Nanobody design against the divalent-cation tolerance protein CutA

The target was CutA from a Gammaproteobacteria bacterium: MSSADDIQIVFCTVPDPDSGQRIASHLVEYRLAACVNLIPEIKSVYRWKGEICTDSESLLMIKSRVADYKDLESTLCRLHPYELPEIIAVPLTNGLSAYLDWVRSIKNEAP

The starting nanobody, numbered sequentially along its chain, was: DVQLVESGGGLVNPGGSLRLSCAASGRTISNDAVGWFRQAPGKEREFVVAIVNDVIKPDAVSLEGRFTISRDNAKNTVYLQINSLRPEDTAVYYCASRERDIRRPVNYADNYDYWGQGTLVTVSS

Structure prediction before any mutation:
Amino acid sequence: MSSADDIQIVFCTVPDPDSGQRIASHLVEYRLAACVNLIPEIKSVYRWKGEICTDSESLLMIKSRVADYKDLESTLCRLHPYELPEIIAVPLTNGLSAYLDWVRSIKNEAP
Amino acid sequence: DVQLVESGGGLVNPGGSLRLSCAASGRTISNDAVGWFRQAPGKEREFVVAIVNDVIKPDAVSLEGRFTISRDNAKNTVYLQINSLRPEDTAVYYCASRERDIRRPVNYADNYDYWGQGTLVTVSS
Repeated sequence: MSSADDIQIVFCTVPDPDSGQRIASHLVEYRLAACVNLIPEIKSVYRWKGEICTDSESLLMIKSRVADYKDLESTLCRLHPYELPEIIAVPLTNGLSAYLDWVRSIKNEAP
Repeated sequence: DVQLVESGGGLVNPGGSLRLSCAASGRTISNDAVGWFRQAPGKEREFVVAIVNDVIKPDAVSLEGRFTISRDNAKNTVYLQINSLRPEDTAVYYCASRERDIRRPVNYADNYDYWGQGTLVTVSS
């Protein structure tokens, strides 16, 4: 097993940067994520009601511990303006060890 | 002929509470996305909170726990409870509804088909 497989990147699409900022700030504040990157102005291409659609959205790239996924997902669903938000996770295979240790440390601090 | 009628607004002291109602006629809103928006003088209309399929979708202001939305399907009515009122909550509050659509965010006013006339909430400073 990779030494990084206890850490994940969770991708979550949001409709606008303000929603993204609100969600990102909450995840960091409540120690559900070590860091969230907000990538603005992405294009989402998909089929919906028989048509190919293109929307401008923003993307959250969330670095967190795999152990926190269920709480992270539940929180994202509550805060998200979509009824069915895109929330998908991938485990890390490698990373800079000091950075990964920092991600792991978010739950080691006193409340 | 669909109507949404808000009520319950008024003048209130800081720290007070109000319960706003949004009564619908001409359409059953039990399966709709129903949102509350507000517009302060000189400002753009802004999203406050929505309920869709009994899931509450808050904005940052409603995350503070001062805003609670609920639905009474028997009365075809949605409520907004506003607690711990502050002067910055002064605004006209609007109820809006639309058919459910999993790809349209509930926080965009342009995604709503039916709107009430608004009810004024004034919090003394």

All structures and binding outcomes here are computational predictions, and none has been measured.

The first variant, T28S in CDR1, ranked level with the starting design, which remained the reference. Neither threonine nor serine kept a contact with CutA, so removing the methyl group changed little at the interface.

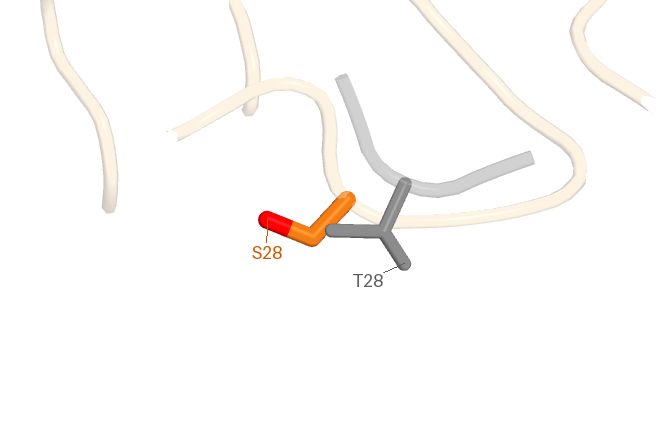
T28S with no target residue close enough to draw; close-ups show the old side chain in gray, the new one in orange and target residues in blue. Each close-up shows one of several predicted models, with close polar atoms joined by dashes; the text goes by what most predictions agree on, which may be fewer bonds.

R103K in CDR3 left the ranking about unchanged and was not kept. Arg103 had packed against the target's Tyr46 and Trp48 and formed salt bridges with its Asp55 and Glu57. Lysine retained the packing but lost the bridges, suggesting that lying against the aromatic rings mattered more here than pairing with the acids.

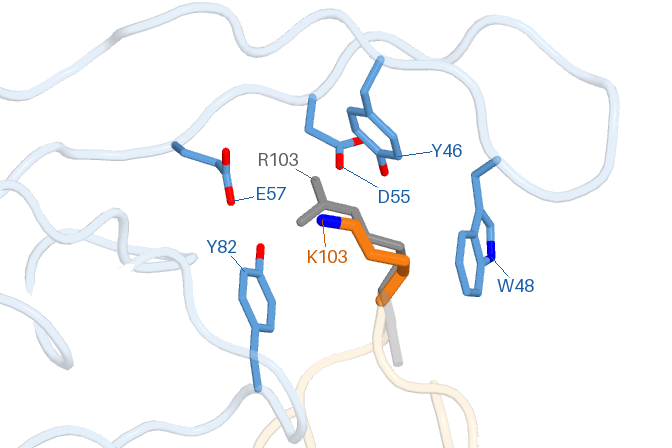
R103K beside target Tyr46, Trp48, Asp55, Glu57 and Tyr82.

With D59G in CDR2, the variant again tied with the reference and was set aside. Glycine gave up the salt bridge from Asp59 to the target's Arg22, while the binder's Pro105 gained packing against target Pro81. Either the bridge contributed little or the new packing offset its loss.

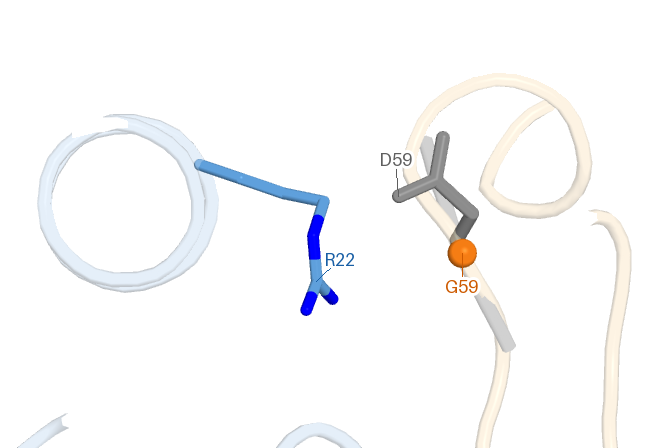
D59G beside target Arg22.

The CDR3 pair R100G and R103F ranked worse. Arg100 had formed a salt bridge with the target's Glu83, and Arg103 had engaged the aromatic and acidic patch around target Trp48. Neither replacement can form a salt bridge, but the variant could not be placed reliably on CutA, and the loss cannot be assigned to one mutation.

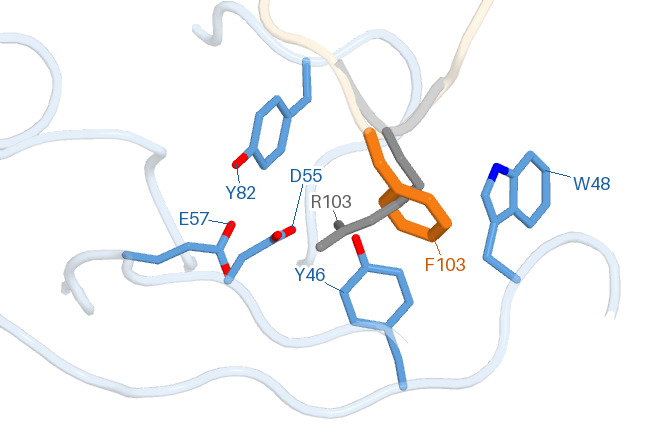
R103F beside target Tyr46, Trp48, Asp55, Glu57 and Tyr82.

V106W in CDR3 was far inferior by the score. Val106 had packed against the target's Pro81 and shared a backbone-to-backbone hydrogen bond with it. The tryptophan variant had no dependable binding pose, plausibly because an indole ring is too bulky for a spot where the two main chains approach so closely.

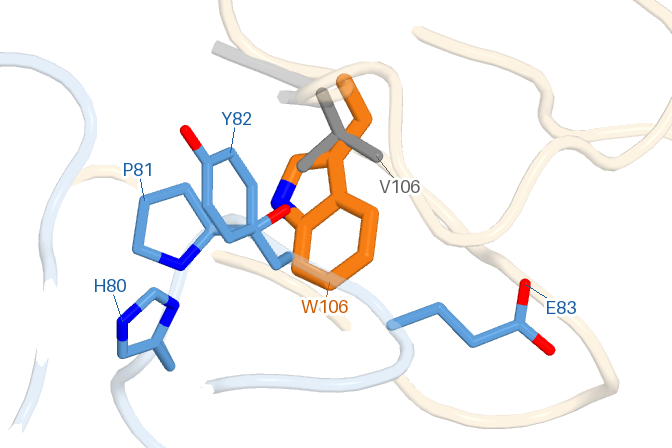
V106W beside target His80, Pro81, Tyr82 and Glu83.

Combining V106I and Y108N in CDR3 made no real difference to the ranking, and the reference stood. Ile106 preserved both valine contacts with target Pro81, while Asn108 lost the tyrosine's hydrogen bonds to target Pro15 and Asp16 and its packing on Asp16. Elsewhere, binder Arg98 gained a salt bridge and Asp101 a backbone hydrogen bond, both to target Glu83, and binder Leu63 stopped packing against target Leu79. These changes may have balanced out.

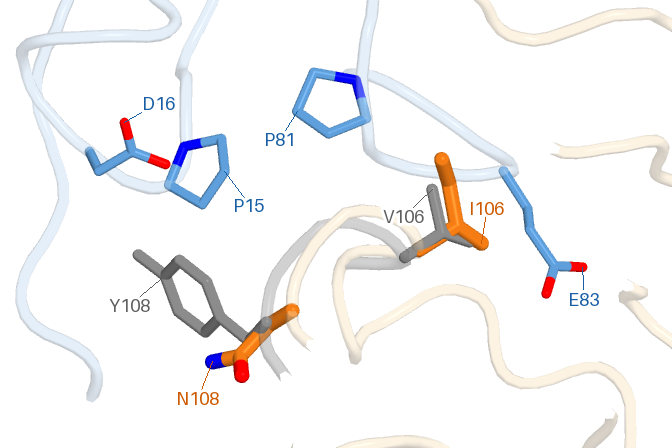
V106I and Y108N beside target Pro15, Asp16, Pro81 and Glu83.

K57Q in CDR2, together with R100Y, ranked far worse. Lys57 had hydrogen-bonded to the backbone of the target's Cys77, His80 and Tyr82, at the end of a helix, where exposed carbonyl oxygens suit a positive amine. Glutamine lacks that charge, and tyrosine could not reproduce the Arg100 bridge to target Glu83. Either loss could have mattered, and the modelled pose was too uncertain to say more.

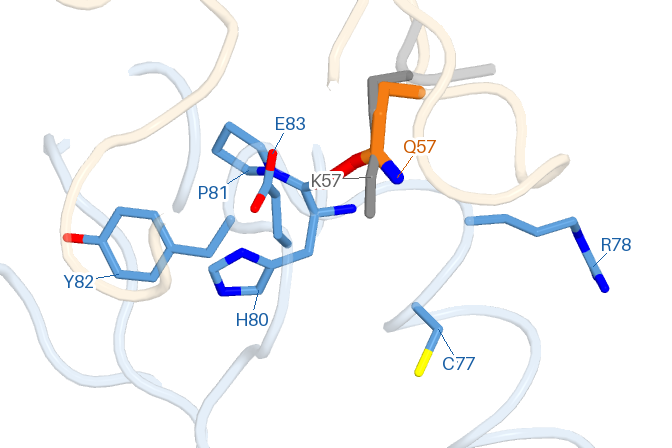
K57Q beside target Cys77, Arg78, His80, Pro81, Tyr82 and Glu83.

The variant carrying R100K and N107W was inferior by the score. Asn107, in CDR3, had hydrogen-bonded to the target's Ser19 and packed against its Pro81. No reliable complex emerged. Tryptophan may have crowded that site, or lysine, despite keeping the charge, may have been a poor substitute for arginine at target Glu83.

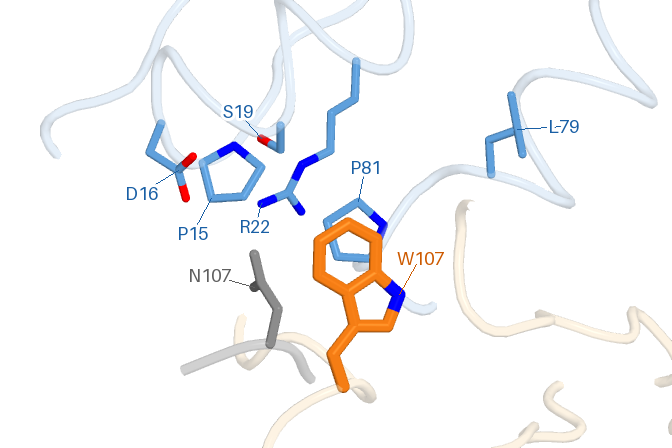
N107W beside target Pro15, Asp16, Ser19, Arg22, Leu79 and Pro81.

Pairing S30I in CDR1 with R100L gave a far worse ranking. This variant also lacked a trustworthy pose. Ser30 had made no lasting contact with CutA, so the likelier cause was leucine's inability to pair with target Glu83, although an effect of Ile30 on its own loop could not be excluded.

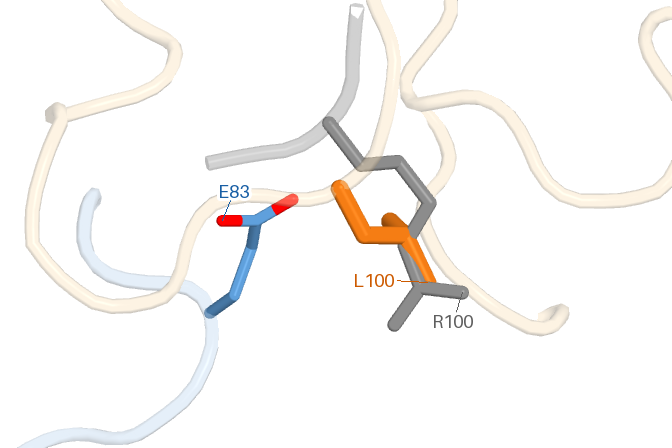
R100L beside target Glu83.

V52I and N53G in CDR2 ranked better, and this variant became the reference. Val52 had only grazed the target's Glu83, whereas isoleucine, one carbon larger, packed against it. Position 53 made no steady contact before or after, though glycine may have let the loop adjust. Binder Asp101 also gained a salt bridge to target Lys49, and binder Leu63 lost its packing on target Arg22. The gain belonged to the pair, and both mutations were carried forward.

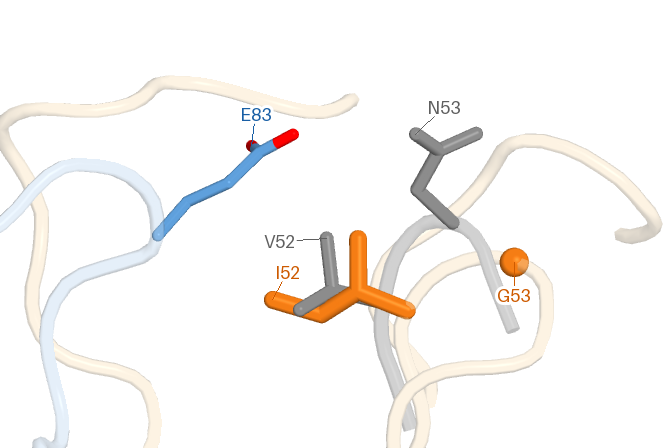
V52I and N53G beside target Glu83.

I102L with P105Y, both in CDR3, was far inferior to that reference by the score. Ile102 had packed against the target's Trp48, Glu83 and Leu84, and Pro105 against its Pro15, Pro81 and Tyr82. The variant could not be positioned with confidence. Leucine branches differently, and tyrosine adds bulk while removing proline's backbone restraint, so either could have spoiled a close fit.

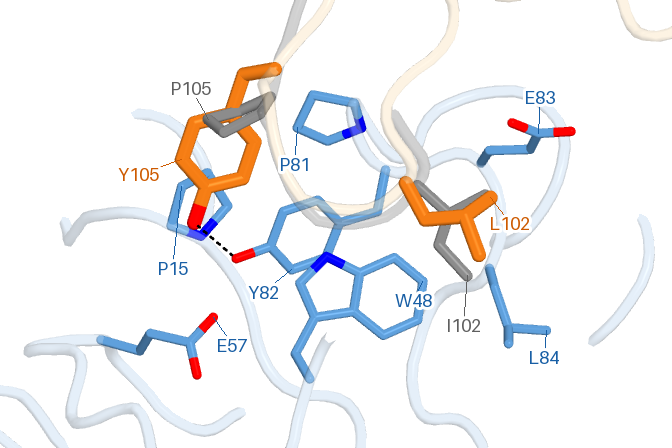
P105Y and I102L beside target Pro15, Trp48, Glu57, Pro81, Tyr82, Glu83 and Leu84.

P58F in CDR2 proved superior by the score and was adopted. In the reference, Pro58 only brushed the target's Arg22, Arg78 and Leu79. Phe58 packed against Arg78 and made a backbone-to-backbone hydrogen bond with it, while binder Lys57 and Arg100 gained packing on target Glu83. An aromatic ring suits the long arginine side chain, and replacing proline frees the backbone to shift and donate a hydrogen bond, so both features may have helped.

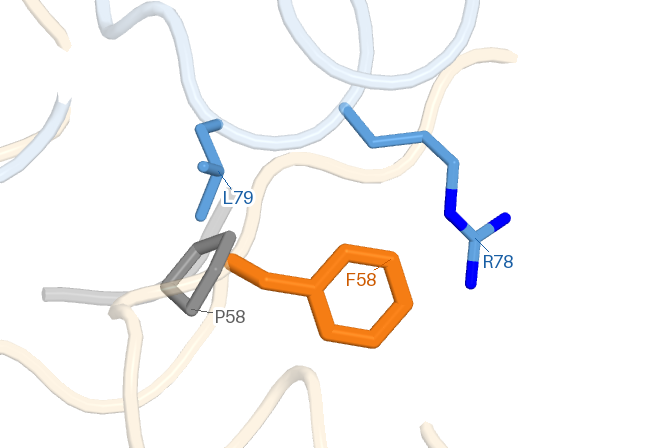
P58F beside target Arg78 and Leu79.

Next came R98G in CDR3, which ranked better and entered the reference. Neither residue held a steady contact with CutA, and the only contact change was that binder Arg100 stopped packing on target Glu83. The contacts did not explain the gain, which may have come from a change in loop shape.

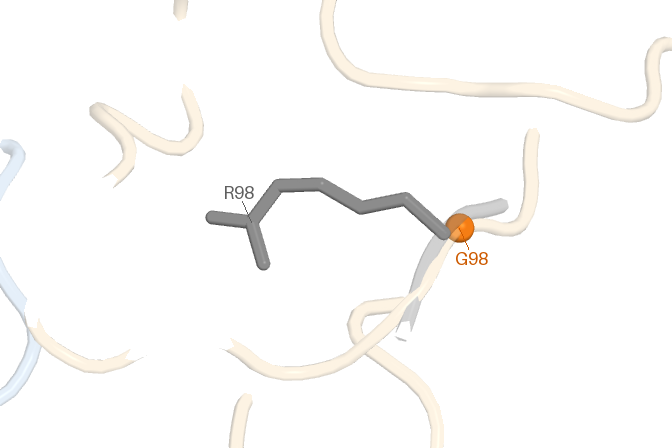
R98G, with no target residue close enough to draw.

A variant with I52K and R103K ranked far worse. Lys52 still packed against target Glu83 but formed no salt bridge with it. Lys103 kept the packing on target Tyr46 and Trp48 but lost the arginine's bridges to Asp55 and Glu57, along with the hydrogen bond to Tyr46 and packing on Tyr82 that it made in this reference. Because R103K alone had been tolerated, an unpaired charge at position 52 was the stronger suspect, though that earlier test used a different background.

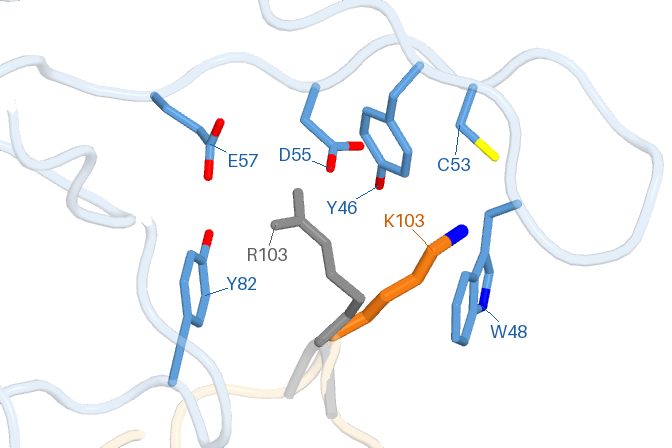
R103K beside target Tyr46, Trp48, Cys53, Asp55, Glu57 and Tyr82.

R103Y came out even with the reference and was not retained. Tyrosine gave up the same contacts that lysine had, yet still packed against target Tyr46 and Trp48. This supported the inference that covering those rings was the position's main job, and that arginine's additional contacts were not enough to account for the preceding drop.

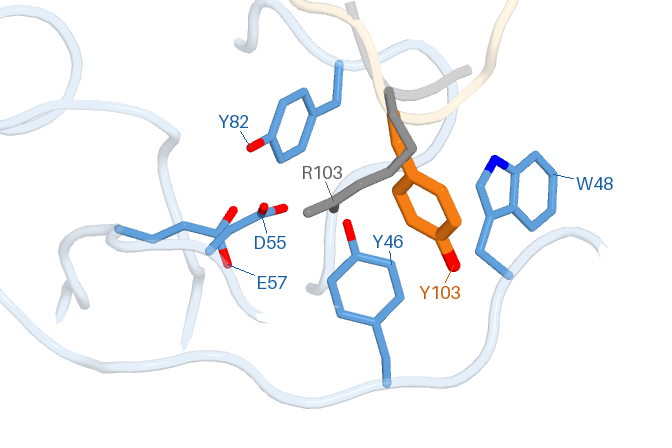
R103Y beside target Tyr46, Trp48, Asp55, Glu57 and Tyr82.

For I52T the ranking was essentially the same, so isoleucine stayed. Threonine kept the packing against target Glu83 and added a hydrogen bond to it. That bond brought no net advantage, perhaps because it only replaced bonds to water. A compact, branched side chain appeared to suit this position whether polar or not.

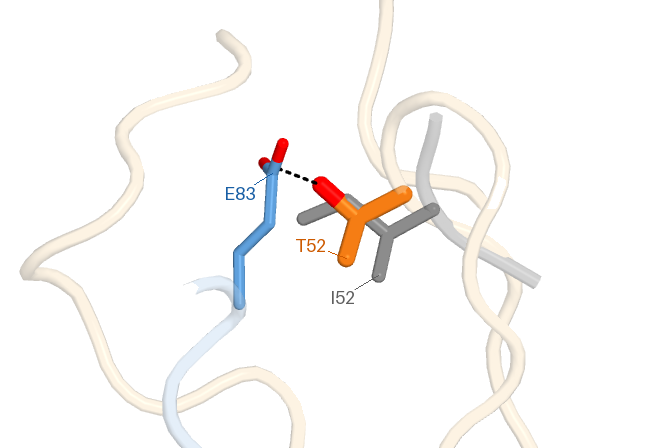
I52T beside target Glu83.

V55K in CDR2 and D110E in CDR3 together were superior by the score, and both were kept. Lys55, like the valine before it, made only marginal contact with target Glu83, and position 110 stayed out of steady contact. A longer-range attraction between lysine and Glu83 was possible, but the contacts neither explained the gain nor singled out one mutation.

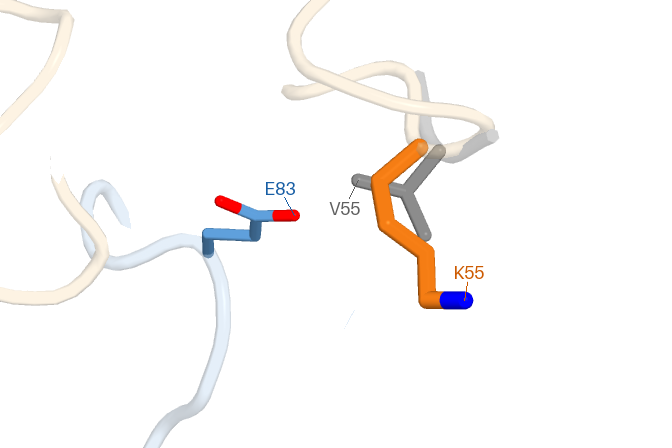
V55K beside target Glu83.

That last variant was the best overall. It carried V52I, N53G, V55K, P58F, R98G and D110E, ranked far better than the starting design and had a confidently predicted interface.

Its sequence was: DVQLVESGGGLVNPGGSLRLSCAASGRTISNDAVGWFRQAPGKEREFVVAIIGDKIKFDAVSLEGRFTISRDNAKNTVYLQINSLRPEDTAVYYCASGERDIRRPVNYAENYDYWGQGTLVTVSS

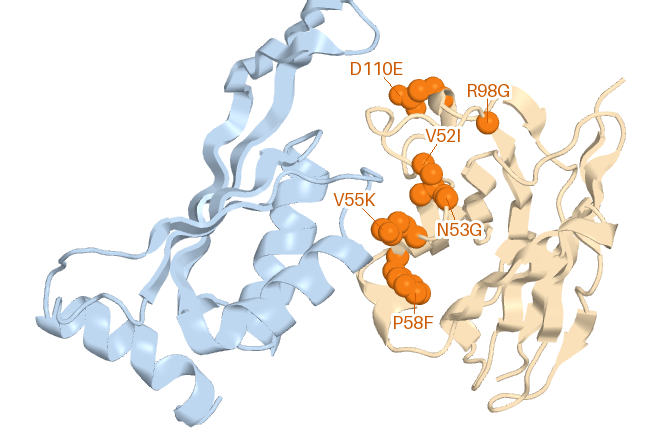
The final complex, with the target in pale blue, the binder in pale orange and side chains that differ from the start as orange spheres.

The predictions favored a binder that gripped CutA from Cys77 to Leu84 with both CDR2 and CDR3. In CDR2, that meant Lys57 against the backbone at the helix end, an aromatic residue at 58 against target Arg78, and a compact isoleucine or threonine at 52 beside target Glu83. In CDR3, it meant Arg100 paired with Glu83, the close-fitting hydrophobic Ile102 and Pro105, and valine or isoleucine at 106 against target Pro81. Every variant that replaced Arg100 ranked worse, although each carried a second mutation, and the evidence for Lys57, Ile102 and Pro105 likewise came from paired changes.

Position 103 accepted arginine, lysine or tyrosine, each lying against target Tyr46 and Trp48. The acidic Glu99 and Asp101 paired with target Lys49 in the final model but were never varied, while the polar contacts of Asp59 and Tyr108 could be lost without a net penalty. The predictions argued most directly against tryptophan at 106 and, with less certainty, against bulky aromatics at 105 or 107 and lysine at 52.